# Editing a minibinder against a tick PDZ domain

The surface covered by this binder ran along a groove between a strand and a helix of the target, over the neighbouring loops, and onto a second strand near the target's acidic C-terminus. The target was a PDZ domain-containing protein from hard ticks (Ixodidae), and the sequence used may represent only one domain.

Target sequence: MDGRMRVTVRRTKPVLGIAIEGGNNTSQQLPRIISIHDSGAASEAGGLQTGHVILEVQGVSTRRMSHGHVAKMIADAYYGSPGGVSLLVGQGPARPRRQSVMIVDD

The starting design was a 75-residue minibinder made of helices followed by a single strand.

Starting sequence: MSMLEIAKRYYRAQARPNADRRRFFEENGVSEAAFRAFMRELRRDVARYDAFVRDVREALEREGLPELRVATPIR

This is the structural model for those sequences.
Amino acid sequence: MDGRMRVTVRRTKPVLGIAIEGGNNTSQQLPRIISIHDSGAASEAGGLQTGHVILEVQGVSTRRMSHGHVAKMIADAYYGSPGGVSLLVGQGPARPRRQSVMIVDD
Amino acid sequence: MSMLEIAKRYYRAQARPNADRRRFFEENGVSEAAFRAFMRELRRDVARYDAFVRDVREALEREGLPELRVATPIR
């Protein structure tokens, strides 16, 4: 198969603990995981890696989702029930180093 | 000038060499706290945030500046 896998992160902790980049309205059209916090539920669940492209959230393709929509959908799913959030992830191409400016919540 | 327009200018300014965050805020008469609060409220409105991202991305492309990346920590 193409290296895709489905990971469910149950709400076992108050913190999900991932950061994502990209969305349909950006040059990184499919969102990808750029960090995983060691103490969060995502790290505890295992299976997710930095560099993974998020292909689906809760069974819904991310292809047409803006950055804000993807981020909100993941947060709503995780914090909305004990069942947490289900992500279909795959390996993305290596991101070439390029000059960039970043909007990030800090 | 509106906070929205200041925010668009901010990311265009940061895309250039020798960008200076503190000087940008001083020159535009905006505190960093006010800017962060504005961005926080903007991100709560997905449609408005999407339009902002599009506008900044298009301006950077038009000016030949580095690409825009957008990231969110989901705590």

Binder residues 67–74 formed that strand, pairing with target Gly17–Gly22 on one side and target Val101–Ile103 on the other. The binder's fourth helix lay against target Asn25 and Ser66–His69. All structures and all gains or losses in binding were computed, and none was checked by experiment. Each variant was compared with the reference, meaning the best design up to that point.

## Y11R, M39R, Y49V and E67P

The variant combining Y11R, M39R, Y49V and E67P came out far behind in the prediction. It could not be placed reliably on the target. In the reference, binder Tyr11 and Tyr49 lay against target Ile103, Met39 grazed it, and binder Glu67 paired its backbone with target Val101. Proline lacks an amide hydrogen and may have disturbed that pairing, although no edit was tested alone.

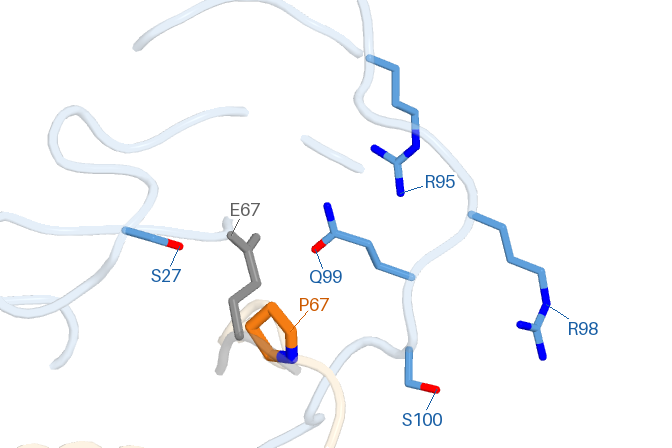
E67P near target Ser27, Arg98 and Ser100, with the old side chain gray, the new one orange and target residues blue. Dashes in these pictures mark polar contacts in a single prediction; the discussion ignores those that don't recur across predictions.

## D50V

D50V alone was predicted to be severely damaging. Binder Asp50, in the fourth helix, had hydrogen-bonded to target Asn25 and Ser66, whereas the variant gave no dependable complex. A valine side chain cannot form hydrogen bonds, so the edit probably removed a polar anchor.

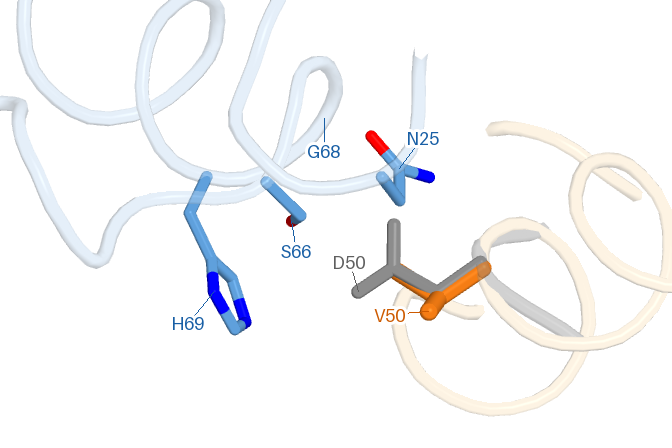
D50V, laid onto the reference pose, beside target Asn25, Ser66, Gly68 and His69.

## R36L, V53L, E67S and A71F

Together, R36L, V53L, E67S and A71F made a much poorer predicted binder. Binder Phe71 reached target Ile34 and Met102, which alanine had not, while binder Leu53 shifted from target Asn25 to His67 and Ile103. The edits at positions 36 and 67 removed salt bridges to target Asp106 and Arg98. These losses may have outweighed the added packing, but the phenylalanine's own effect remained unknown.

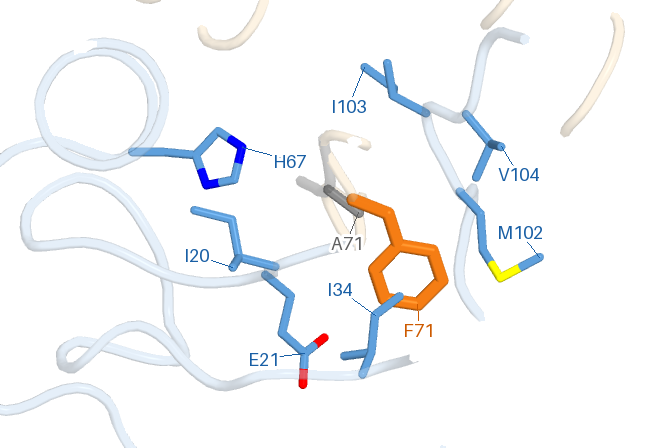
A71F among target Glu21, Ile34, Met102 and Val104.

## F52H, E67K, R69Q and R75S

With F52H, E67K, R69Q and R75S, the design fell far behind in the prediction. Binder positions 67 and 69 lost their salt bridges to target Arg98 and Glu21, along with their backbone bonds to target Val101 and Ile103. Binder His52 left target Ile103, and Ser75 bonded to target Asp106 but released Leu16. The pattern suggested that the binder strand had come partly unzipped.

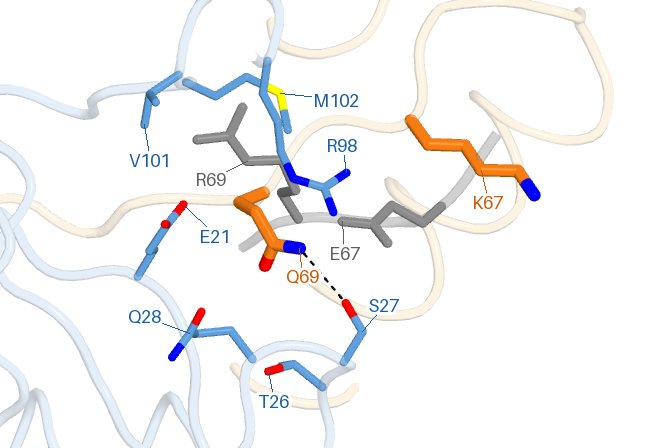
R69Q and E67K with target Glu21, Ser27, Arg98 and Val101.

## D50T

The single edit D50T gave a far poorer predicted binder. No reliable arrangement of the two chains emerged. Threonine can form hydrogen bonds, but it is uncharged and branches close to the backbone. Its hydroxyl was apparently no substitute for the carboxylate that had engaged target Asn25 and Ser66.

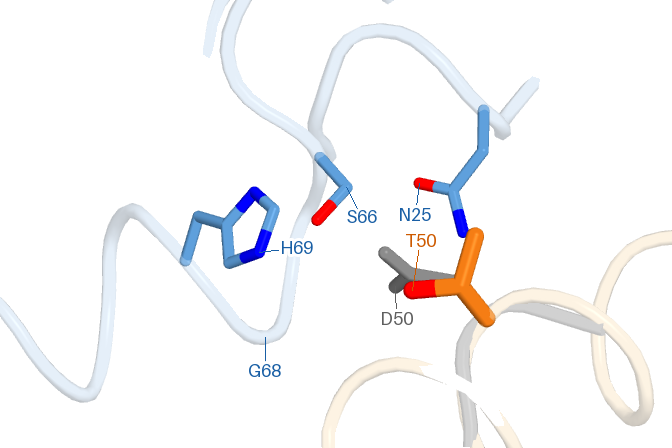
D50T, superimposed on the reference pose, near target Asn25 and Ser66.

## Y11L, D50H, F52I and P73R

The set Y11L, D50H, F52I and P73R was predicted to be damaging. Binder Arg73 gained a salt bridge to target Asp106 and a backbone bond to Asp105. However, binder His50 rested on target His67 without the aspartate's hydrogen bonds, and binder Leu11 and Ile52 largely withdrew from target Ile103. A good charge match at the acidic tail seemed insufficient to offset these losses.

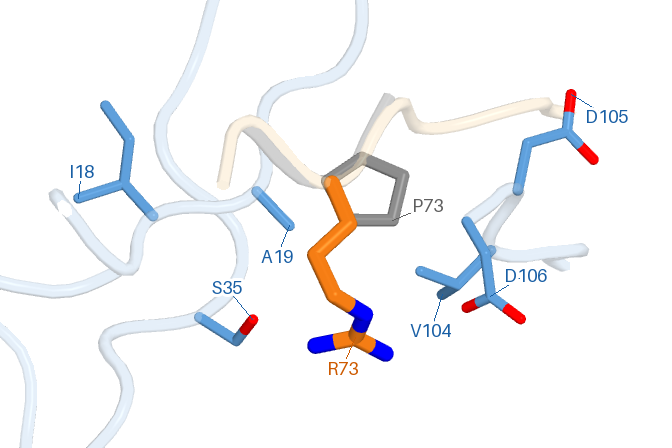
P73R beside target Val104, Asp105 and Asp106.

## V53A

V53A came out far behind the reference in the prediction. Binder Val53 had leaned on target Asn25, while the shorter alanine made no lasting contact. One helical turn away, binder Arg57 also lost its hold on target Asn25 and Thr26. The valine may therefore have helped seat the fourth helix against this loop.

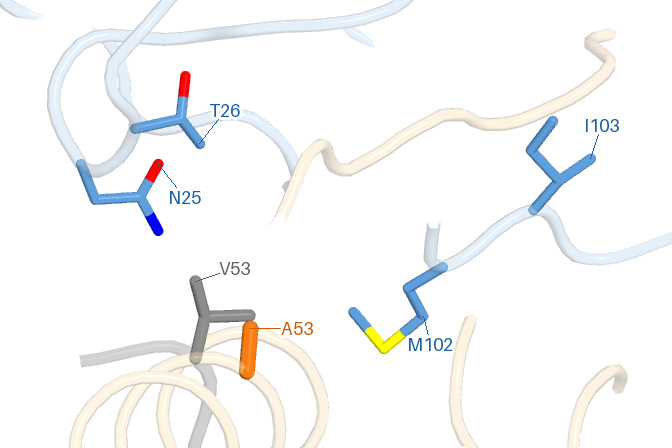
V53A with target Asn25, Thr26, Met102 and Ile103.

## D50Y, F52W, L60Y and P73Y

The aromatic edits D50Y, F52W, L60Y and P73Y were predicted to be strongly damaging. Binder Tyr73 spread over target Gly17–Ala19, His37 and Asp106, Tyr60 met target Val101, and Trp52 stayed on target Ile103. Yet binder Tyr50 only brushed target His67, and the hydrogen bonds from positions 50 and 57 to target Asn25 disappeared. Extra contact surface apparently could not replace specific polar bonds.

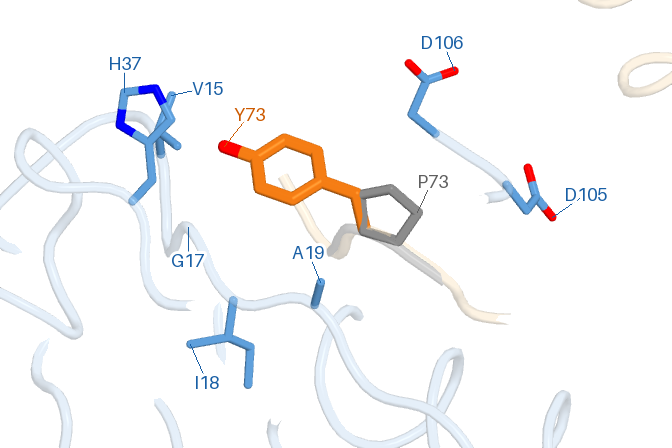
P73Y near target Gly17, Ile18, Ala19, His37 and Asp106.

## A71I

A71I produced a better predicted binder and became the reference. Like the alanine before it, binder Ile71 touched target Glu21 and Val104 and paired with the backbone of Ile103. It also reached target Ile34 and added a backbone bond to Asp105. Isoleucine favors strand conformations and offers more nonpolar surface, so it plausibly improved both pairing and packing.

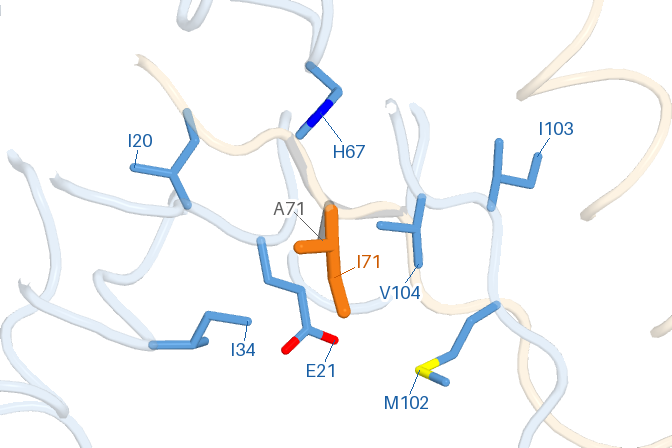
A71I among target Glu21, Ile34, Ile103 and Val104.

## R43N, F52Y, V53I and E67D

Adding R43N, F52Y, V53I and E67D put the design behind the new reference in the prediction. Binder Asn43 lost the salt bridge to target Asp105, Tyr52 made no steady contact, and Ile53 only skimmed target Asn25. Binder Asp67 kept the charge of glutamate but lost its bonds to target Ser27, Arg95 and Val101, perhaps through shorter reach. The cost could not be divided among the edits.

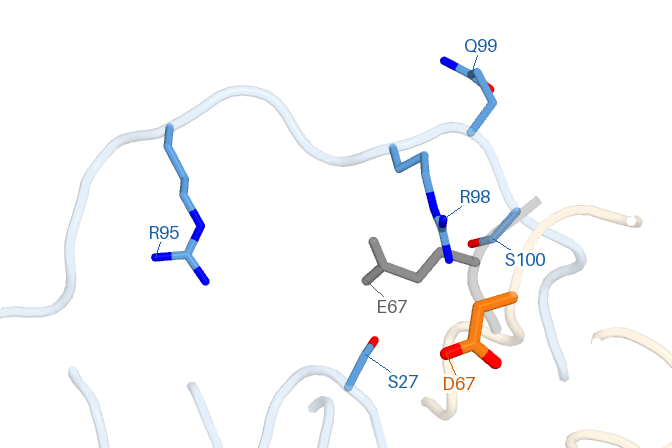
E67D beside target Ser27, Arg95, Arg98 and Ser100.

## L68M

L68M was predicted to be highly damaging. Binder Leu68 had nestled against target Val101 and Ile103, whose side chains share one face of their strand. Methionine met target Met102 instead, and the salt bridge from binder Arg43 to target Asp105 vanished. Leucine's branched shape, beyond its hydrophobicity, probably helped hold the target's C-terminal strand in place.

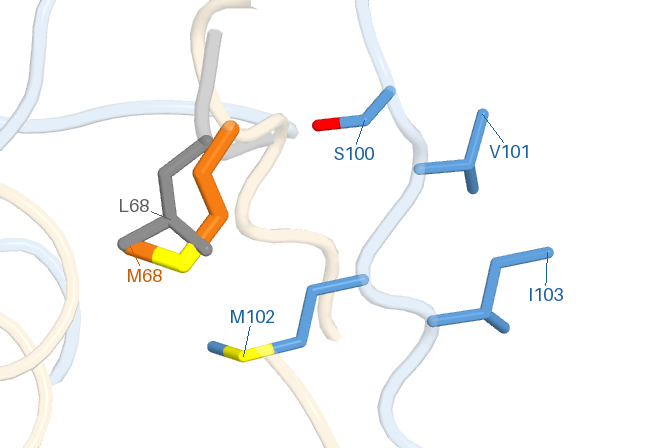
L68M alongside target Val101, Met102 and Ile103.

## L4A

L4A was predicted to be tolerated, finishing about level with the reference, which was retained. Neither leucine nor alanine at this site in the binder's first helix made steady contact with the target, consistent with a neutral result. Binder Asp50 and Val53 lost contacts with target Asn25 at no evident cost.

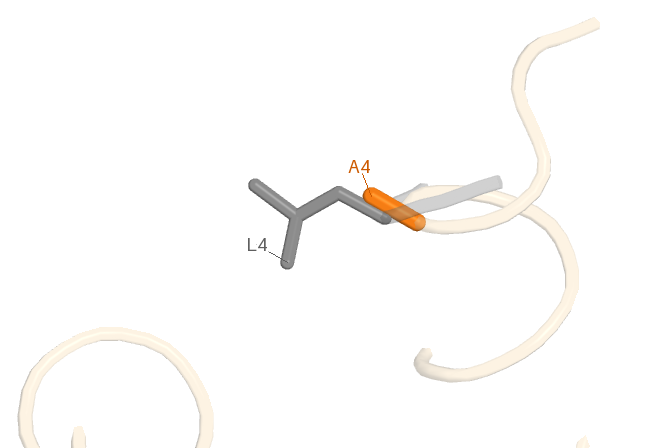
L4A, with no target residue near enough to be drawn.

## L4A, V46E, D50E and A51R

The variant carrying L4A, V46E, D50E and A51R came out ahead in the prediction, and these edits joined A71I in the reference. Binder Glu50 lay against target Asn25 and Ser66, keeping a backbone-mediated bond to Asn25 but losing the hydrogen bonds to Ser66 and Gly68. Binder Glu46 touched target His69, where valine had also met Gly68 and Lys72. Binder Ala4 and Arg51 stayed clear of the target. Keeping a carboxylate at position 50 may have made that substitution acceptable, but the contacts did not explain the gain, and no single edit could be credited.

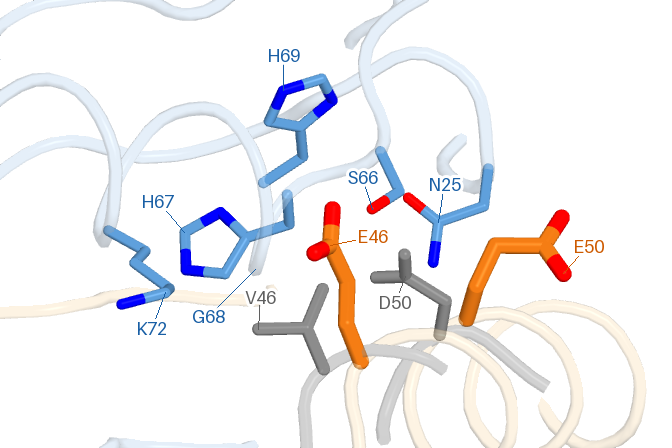
D50E and V46E near target Asn25, Ser66, Gly68, His69 and Lys72.

## A15P, E46P, L68F and P73E

A much poorer predicted binder resulted from A15P, E46P, L68F and P73E. Its position on the target was left uncertain. In the reference, binder Ala15 and Leu68 had met target Val101, and binder Glu46 had met target His69. Prolines within helices, a bulkier ring at position 68 and a negative charge near target Asp105 were all plausible causes.

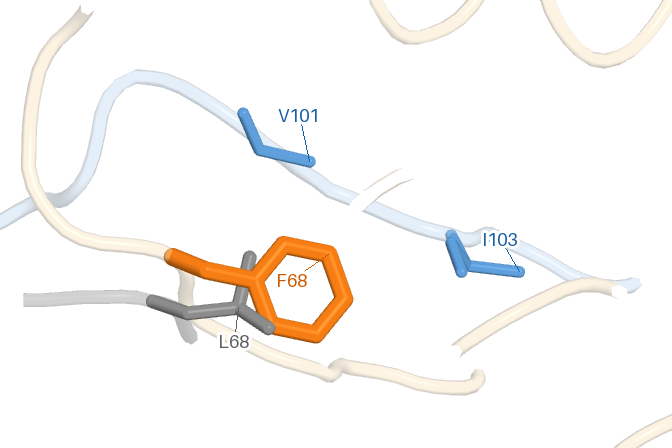
L68F with target Val101 and Ile103.

## R57S

R57S left the design far behind in the prediction. Binder Arg57 had hydrogen-bonded to the backbone of target Asn25 and stretched along Thr26 and Ser27. Serine scarcely reached this loop, and binder Arg69 and Ile71 also lost packing against target Glu21. Arginine's length probably allowed it to span the gap between helix and loop.

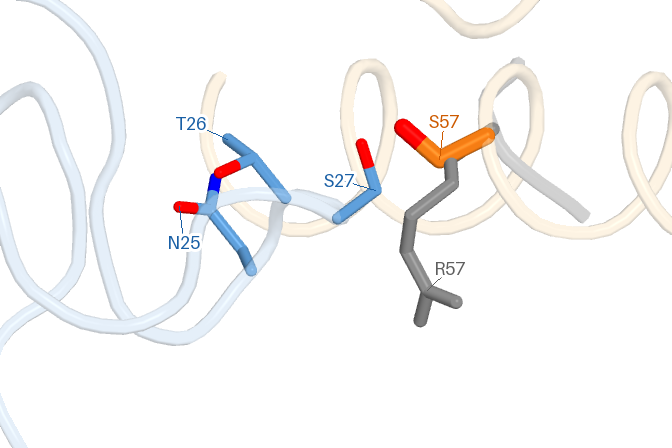
R57S beside target Asn25, Thr26 and Ser27.

## R43N, R54A, R57T and L60K

In combination, R43N, R54A, R57T and L60K were predicted to be very damaging. No trustworthy complex was obtained. The edits removed the arginines that had engaged target Asp105 and the Asn25 loop, and placed a charge near nonpolar target Val101. Given the result of R57S, losing binder Arg57 likely contributed.

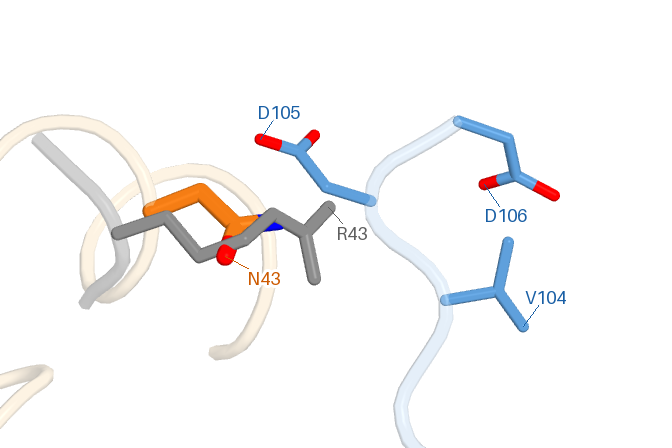
R43N, overlaid on the reference pose, near target Val104, Asp105 and Asp106.

## E46Y

E46Y yielded a poorer predicted binder. Binder Tyr46 kept the glutamate's contact with target His69, added one with Gly68, and hydrogen-bonded to Ser66 and His69. These richer contacts did not account for the decline, showing that added interactions need not improve a prediction.

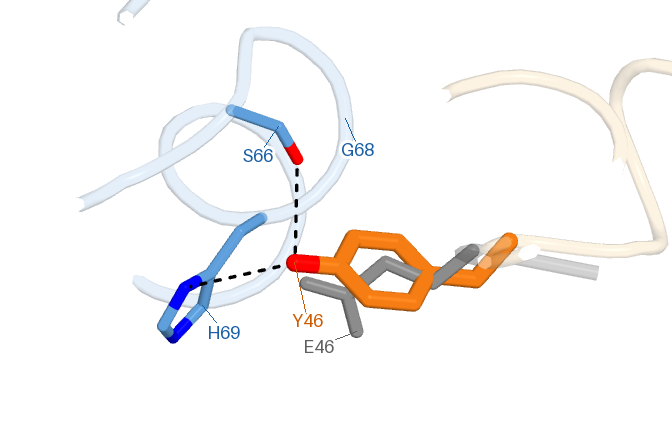
E46Y with target Ser66, Gly68 and His69.

## R43K, E46L, P66R and I74M

The variant with R43K, E46L, P66R and I74M came out far behind in the prediction. Binder Ile74 had filled a hydrophobic pocket lined by the target's Leu16, Ile18, Ile20, Ala71, Ile74 and Ala75. Methionine lost touch with target Leu16 and Ile20, and binder Arg75 lost its backbone bond to Leu16. Meanwhile, binder Lys43 lacked the salt bridge to target Asp105, Leu46 moved to target Gly68 and Lys72, and Arg66 added contact with target Val101. Poorer pocket filling and the missing salt bridge were reasonable, though untested, explanations.

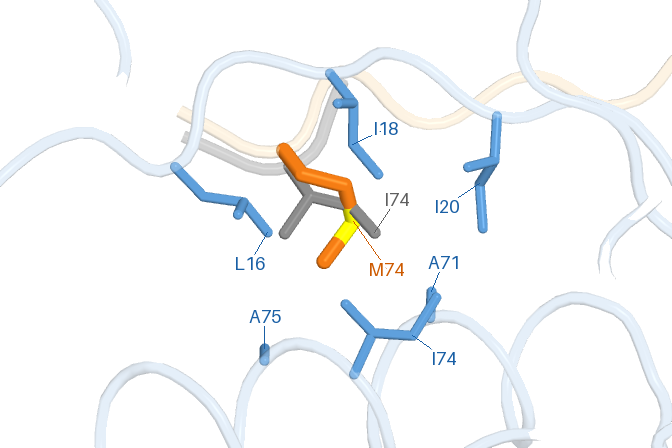
I74M among target Leu16, Ile18, Ile20, Ala71, Ile74 and Ala75.

## The design with L4A, V46E, D50E, A51R and A71I

The best design overall carried L4A, V46E, D50E, A51R and A71I. It was a far better predicted binder than the starting design, and its interface was modelled with confidence.

Final sequence: MSMAEIAKRYYRAQARPNADRRRFFEENGVSEAAFRAFMRELRRDEARYERFVRDVREALEREGLPELRVITPIR

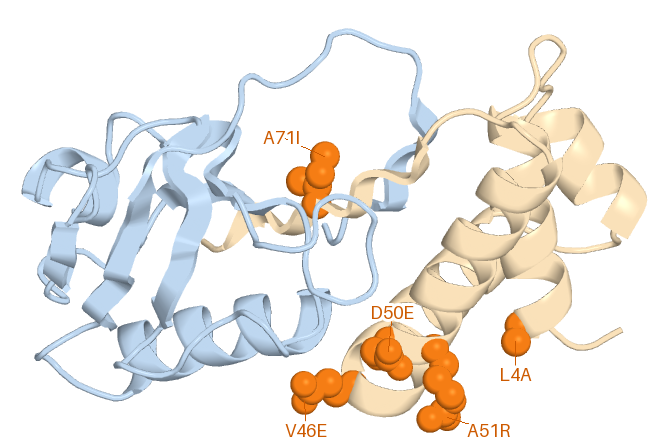
The whole final complex, with the target pale blue, the binder pale orange and side chains that differ from the start as orange spheres.

## What this target wants from a binder

The predictions favored a binder strand paired with the target along both edges and carrying branched hydrophobic side chains. Binder Leu68 suited target Val101 and Ile103, binder Ile71 reached target Ile34 and Val104, and binder Ile74 filled the pocket around target Leu16 and Ile20. Single edits supported the first two choices, while the third rested on contacts and a combined variant.

On the binder's fourth helix, the predictions favored a carboxylate at position 50, valine at 53 and arginine at 57, all facing the target's Asn25 loop. Combined variants also suggested keeping binder Arg43 opposite target Asp105, Glu67 beside target Ser27, and Arg69 opposite target Glu21.

The predictions argued against uncharged replacements at binder position 50, shorter side chains at 53 or 57, methionine at 68 and tyrosine at 46. New prolines and clusters of aromatic edits also fared badly, though only in combinations. Overall, they favored modest added packing that preserved the strand pairing and polar anchors.